# Mutations in a minibinder against a VapC family toxin

A methionine on one of the target's helices lies at the heart of the binding site, with nonpolar side chains beside it and charged ones toward the rim. The target is a VapC family toxin of a type II toxin-antitoxin system from a Chloroflexota bacterium, and the binder has 63 residues, with two helices joined by a loop. All structures and binding effects described here come from computation and await testing by experiment.

Target sequence: MTEIPARVIDASVAGAIVFREPRRPEALSLVRRVRIFAPNLLPYELVSIARTKTVREPDTAADVALFLSTALDEIDVILVPVDFSETLRLALETGLSTYDASYLFVSLMLDAPLVTFDNRLKQAHDALA

Starting binder: MTEIERRRARLEESYGGLKAHIDRILLDLQENHGLPAALVARNMKRMHAMANRRLAAAIAALQ

In silico complex, binder last:
Amino acid sequence: MTEIPARVIDASVAGAIVFREPRRPEALSLVRRVRIFAPNLLPYELVSIARTKTVREPDTAADVALFLSTALDEIDVILVPVDFSETLRLALETGLSTYDASYLFVSLMLDAPLVTFDNRLKQAHDALA
Amino acid sequence: MTEIERRRARLEESYGGLKAHIDRILLDLQENHGLPAALVARNMKRMHAMANRRLAAAIAALQ
């Protein structure tokens, strides 16, 4: 009996994969053979990361834009809406930003582990689990 | 109608809305992304139980 396990990823993990960051091998191993979910916010966070990378290293702009344009196909992520009121409640309860709390909402709704390189988000998830 | 009764009704409406919204999301995942029906049903039940516990606690706090 094998159900494919579900995982929720955040921008730190997705960004490592999409933009070929040093932790890409670790990120890939954490999402191997799983169904990947994220809130609809994730693409907008990837655009923000792309902007930061381009500003810091202008010579990489063409590569960054190319990686961004194929990001969602590469990861094969299922984007999920969140309930805004419940996300606000989670943010207030945990002290996280509402953007970070949106990842908690999806993780709780699906009963799926949250995969993140962000220590604060990881700690908040673990405290609620 | 008392103020407590109005606040209770608003709380019931709010948590009813949350449950309905979660159901729509999970059903969409089932229909459009192939999430197994058993998993959807389990998560709907679990999230409804959470919402009901919070509603009960909020109603109790009105006293």

Each mutant is made from, and compared with, the working design, meaning the highest-ranked binder up to that point.

1. The first mutant has lysine in place of Arg54, a residue of the binder's second helix that forms a salt bridge with target Glu86 and rests against the like-charged Arg89. Predicted binding is far weaker. No reliable bound arrangement emerges. Lysine keeps the charge, so this design may depend on the reach or broad, flat tip of arginine.

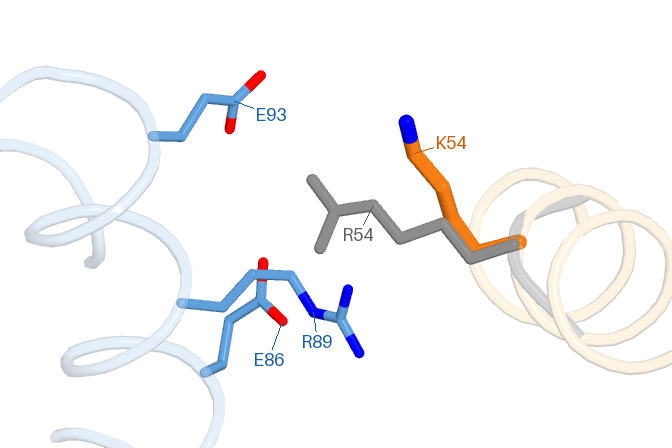
Lysine (orange) in place of Arg54 (gray), overlaid on the earlier design's pose, with target Glu86, Arg89 and Glu93 (blue). Only one of the repeated predictions is pictured each time, with dashes for its possible hydrogen bonds; the text follows the consensus of the predictions, so the two can differ.

2. Ile25, in the binder's first helix, lies against target Pro81, Phe105 and Met109. With glycine in place of Ile25, the mutant ranks far lower. Its position on the target is uncertain. Removing the side chain probably leaves a gap over this nonpolar patch, and glycine also tends to loosen helices.

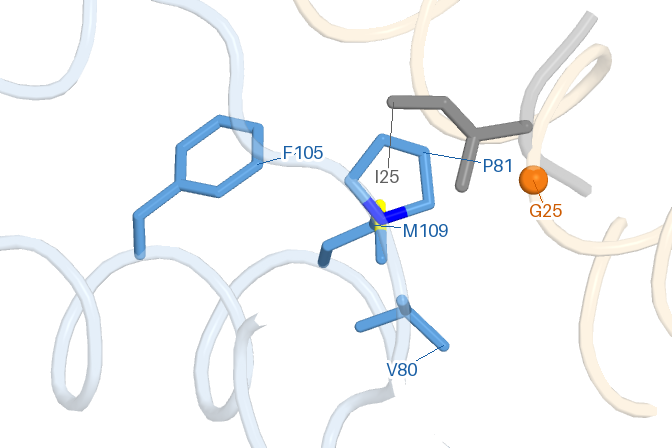
Glycine in place of Ile25, with target Val80, Pro81, Phe105 and Met109.

3. The second helix receives leucine in place of Arg46, which hydrogen-bonds to the backbone of target Leu108 and Met109 and touches Asp111. Predicted affinity falls sharply, and the complex is poorly defined. A leucine side chain cannot donate hydrogen bonds, so the binder likely loses an anchor at the end of the target helix.

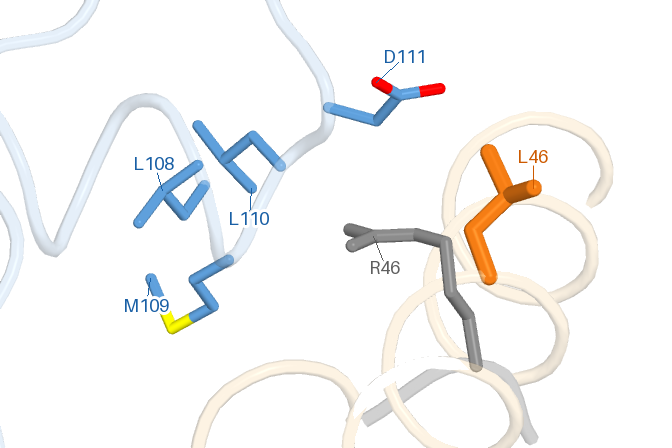
Leucine in place of Arg46, with target Leu108, Met109, Leu110 and Asp111.

4. In the binder's loop, glutamine goes in place of Leu35, whose partner is target Phe37. This mutant is a much poorer predicted binder and cannot be placed with confidence. A polar amide is presumably less suited than a hydrocarbon side chain to covering the aromatic ring.

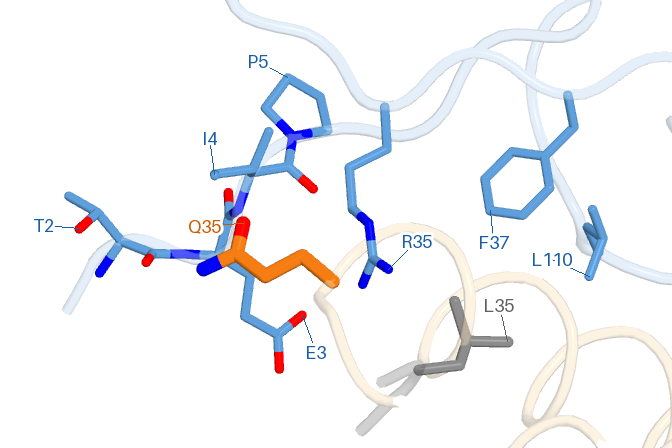
Glutamine in place of Leu35, overlaid on the earlier pose, with target residues including Arg35, Phe37 and Leu110.

5. Two mutations come together: threonine in place of Ile25, which contacts target Pro81, Phe105 and Met109, and lysine in place of Arg54, which pairs with target Glu86. The mutant underperforms by a wide margin in silico and yields no trustworthy contacts. Lysine alone is already costly in this background, so the part played by threonine is unclear.

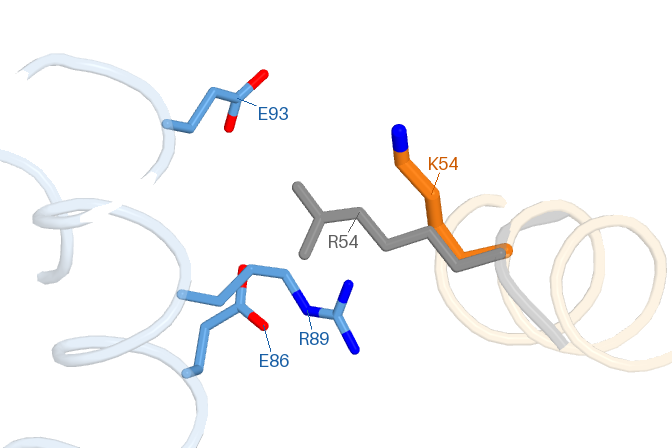
Lysine in place of Arg54, overlaid on the earlier pose, with target Glu86, Arg89 and Glu93.

6. The next mutant carries histidine in place of Met47, which reaches from the second helix to target Met109. It ranks far lower. His47 makes no lasting contact with the target, and binder Leu26 also loses touch with Met109. The stiffer, more polar ring seems to disturb the nonpolar cluster around that methionine.

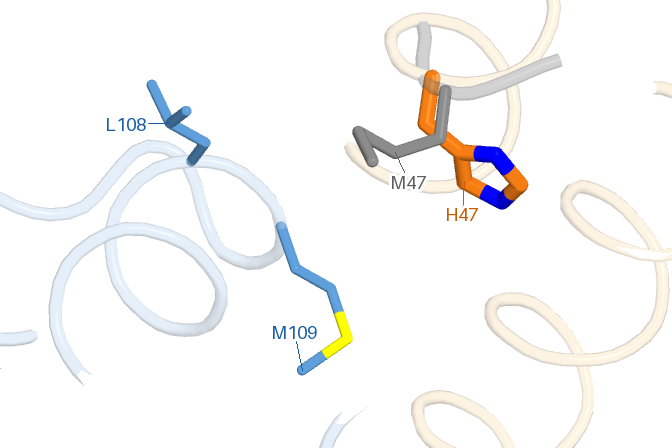
Histidine in place of Met47, with target Leu108 and Met109.

7. With aspartate in place of Leu35, the loop residue lying against target Phe37, predicted binding is much weaker. The model gives no dependable placement. Together with the glutamine result, this suggests that the position needs a nonpolar side chain, even with the positive charge of target Arg35 nearby.

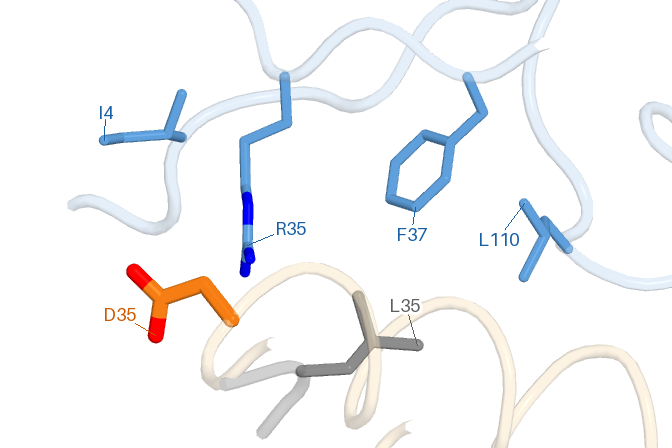
Aspartate in place of binder Leu35, overlaid on the earlier pose, with target Ile4, Arg35, Phe37 and Leu110.

8. The first helix receives valine in place of Ile22, which touches target Met109. Predicted affinity rises, and this mutant becomes the working design. Val22 touches the same methionine, so the contacts do not explain the gain. A side chain shorter by one carbon may simply fit more comfortably.

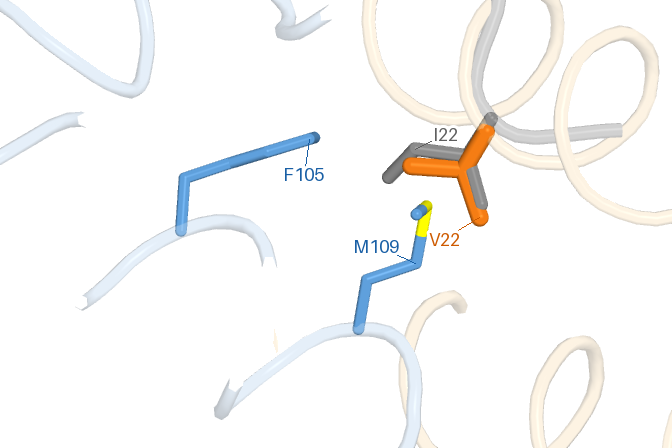
Valine in place of Ile22, with target Phe105 and Met109.

9. Lysine in place of Arg54, the salt-bridge partner of target Glu86, is now tested with Val22 present. The mutant ranks far below the working design, and its binding mode is unresolved. Val22 alone evidently does not make up for the exchange.

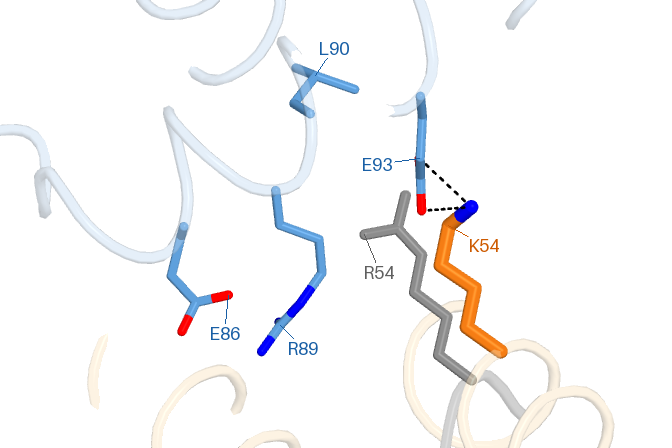
Lysine in place of Arg54, with target Glu86, Arg89, Leu90 and Glu93.

10. This mutant has tyrosine in place of Ile25, the binder residue nestled against target Pro81, Phe105 and Met109. It underperforms heavily in silico, with no well-defined complex. The large ring probably crowds the patch, and the tyrosine and glycine results together point to a preference for moderate size.

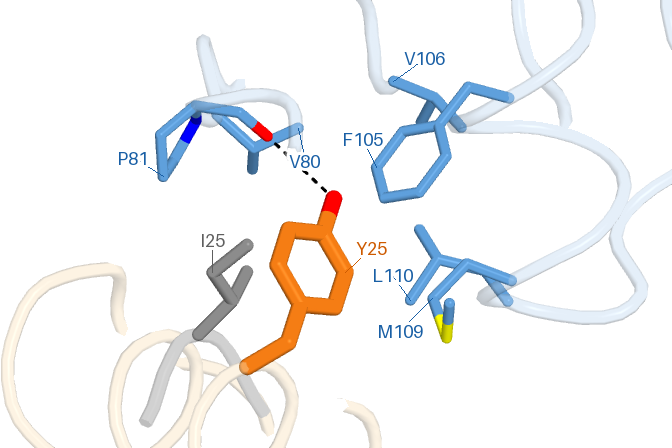
Tyrosine in place of Ile25, with target residues including Val80, Pro81, Phe105 and Met109.

11. Arginine in place of Val22 and methionine in place of Leu26 alter first-helix residues that both contact target Met109. Predicted affinity falls steeply. The new contacts cannot be assigned. Burying a charge against the methionine is a plausible cause, but neither mutation is tested alone.

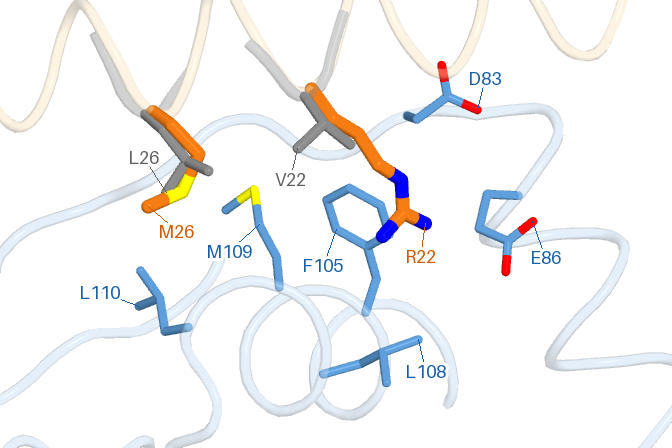
Arginine in place of Val22 and methionine in place of Leu26, overlaid on the earlier pose, with target residues including Phe105, Leu108 and Met109.

12. Leu18, in the binder's first helix, rests against target Asp83 and Glu86. Phenylalanine in place of Leu18 leaves predicted binding about the same, and it is not carried forward. The ring keeps the same partners, while binder Met50 gains a contact with target Leu108. The position appears to have room for a larger nonpolar group without benefiting from it.

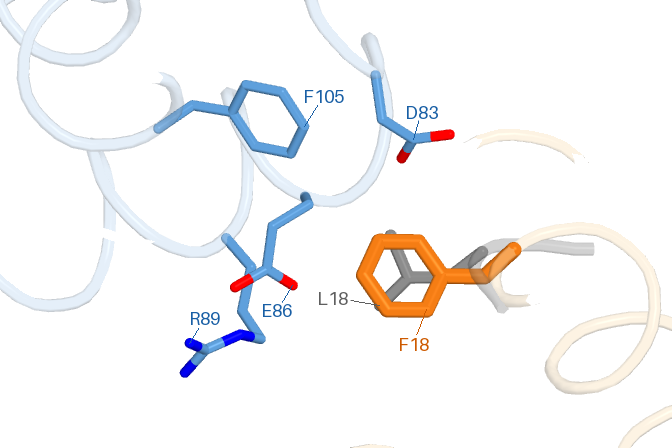
Phenylalanine in place of Leu18, with target Asp83, Glu86, Arg89 and Phe105.

13. The loop receives isoleucine in place of Leu35, the neighbor of target Phe37. The mutant ranks roughly level with the working design, which keeps its leucine. Ile35 still meets Phe37 and also touches target Arg35. Unlike glutamine and aspartate, it preserves nonpolar character, which seems to matter more here than exact shape.

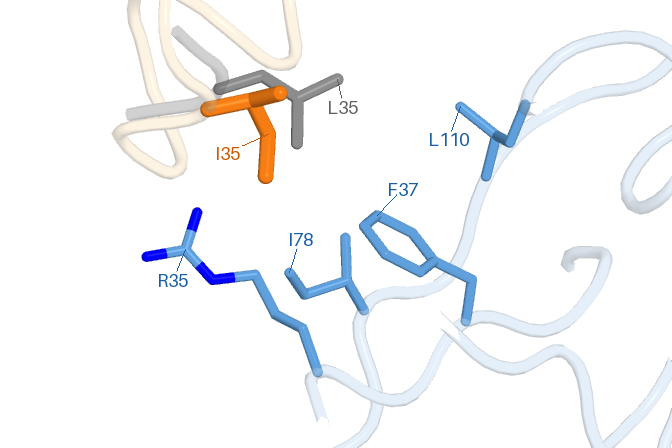
Isoleucine in place of binder Leu35, with target Arg35, Phe37, Ile78 and Leu110.

14. Glutamate goes in place of Leu18, which contacts target Asp83 and Glu86. The result is a far poorer predicted binder that finds no convincing position on the target. Repulsion from those acidic residues is a likely reason, since uncharged phenylalanine is tolerated at the same spot.

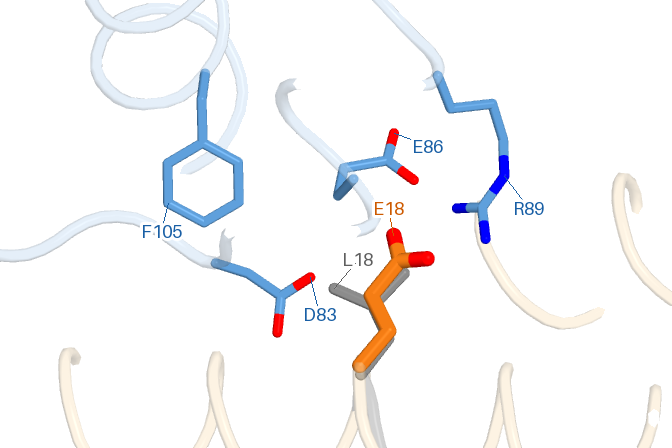
Glutamate in place of Leu18, overlaid on the earlier pose, with target Asp83, Glu86, Arg89 and Phe105.

15. Near the end of the second helix, glutamate goes in place of Ala58, which has no persistent contact with the target. The mutant outperforms the working design in silico and replaces it. Glu58 has no regular target partner either, so the contacts offer no explanation. It lies one turn from binder Arg54 and might steady the helix by pairing with that positive charge.

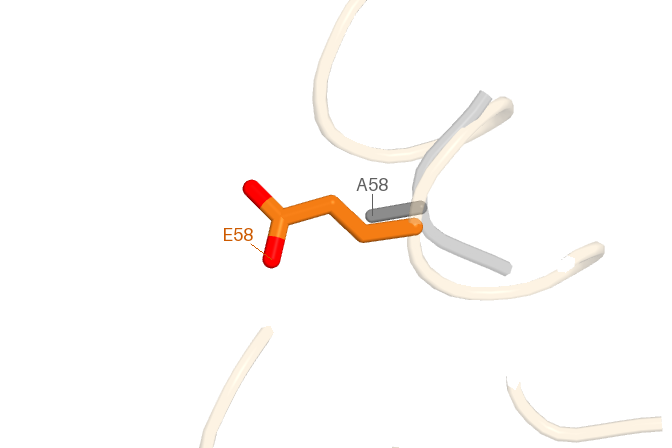
Glutamate in place of Ala58, with no target residue close enough to be drawn.

16. The following mutant has aspartate in place of Arg54, which bridges to target Glu86 and lies against Arg89. Predicted binding is far weaker. Asp54 does not engage the target consistently, and the binder shifts position. Reversing the charge removes the salt bridge and probably adds repulsion from target Glu86, and perhaps from the binder's own Glu58.

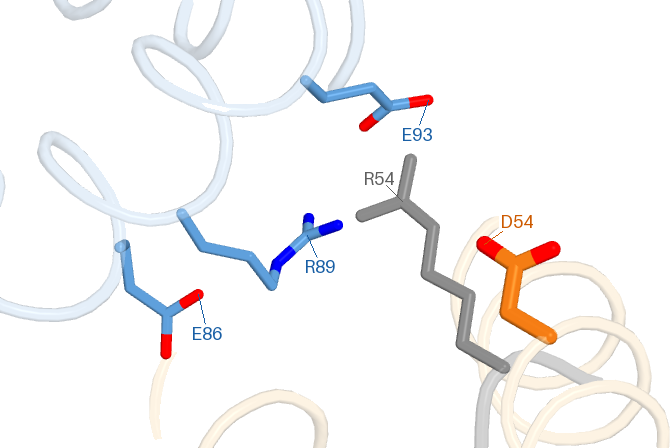
Aspartate in place of Arg54, with target Glu86, Arg89 and Glu93.

17. Threonine in place of Ile25 and lysine in place of Arg54 are combined in the design carrying Val22 and Glu58. The isoleucine contacts target Pro81, Phe105 and Met109, and the arginine contacts target Glu86 and Arg89. Predicted binding is stronger, and both mutations are kept. Thr25 lies against target Val80, Pro81 and Met109, while Lys54 holds the salt bridge to Glu86 and stays near Arg89 without resting on it. Binder Ser14 and Tyr15 gain hydrogen bonds to Arg89, with Tyr15 also leaning against it, and binder His21 loses a hydrogen bond to target Asp83. Lysine may leave Arg89 freer to meet the first helix, though neither mutation can be credited alone. The same pair ranks far lower in mutant 5, so its effect appears to depend on Val22, Glu58 or both.

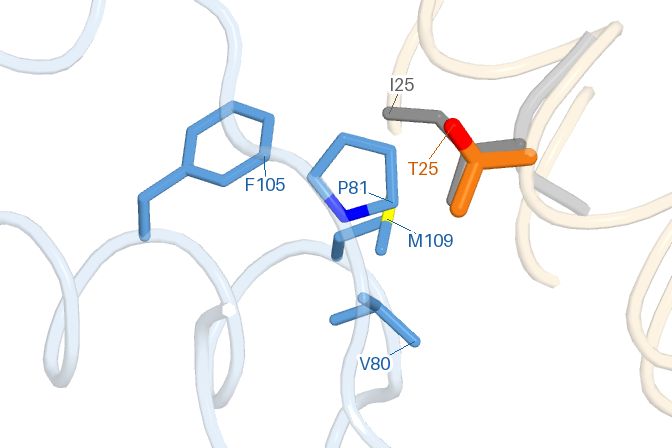
Threonine in place of Ile25, with target Val80, Pro81, Phe105 and Met109.

Mutant 17 is the best design overall, with valine in place of Ile22, threonine in place of Ile25, lysine in place of Arg54 and glutamate in place of Ala58. It ranks far higher than the starting binder, and its interface is predicted with confidence.

Final binder: MTEIERRRARLEESYGGLKAHVDRTLLDLQENHGLPAALVARNMKRMHAMANRKLAAEIAALQ

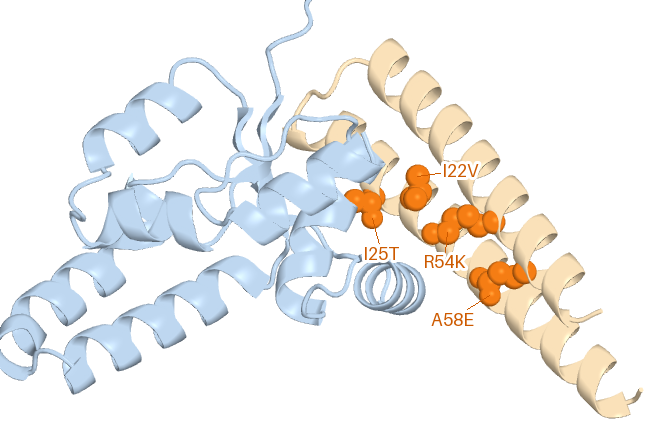
The whole final complex, with the target in pale blue, the binder in pale orange and the side chains that differ from the start as orange spheres.

The predictions favor a binder that surrounds target Met109 with closely fitting, mostly nonpolar side chains: valine at binder position 22, leucine at 26 and methionine at 47. Position 25 suits a compact, branched residue, either isoleucine or, in the final combination, threonine. Glycine or tyrosine at 25, histidine at 47, and arginine at 22 combined with methionine at 26 are all disfavored.

Around this core, the predictions favor leucine or isoleucine at binder position 35 and leucine or phenylalanine at 18. They penalize a polar residue at the former and an acidic one at the latter. Arginine is preferred to leucine at 46, where it bonds to the target backbone. Position 54 calls for a positive charge facing target Glu86, and glutamate at 58 helps without steady contact. Aspartate at 54 is best avoided, and lysine there is favored only in the company of Val22, Thr25 and Glu58.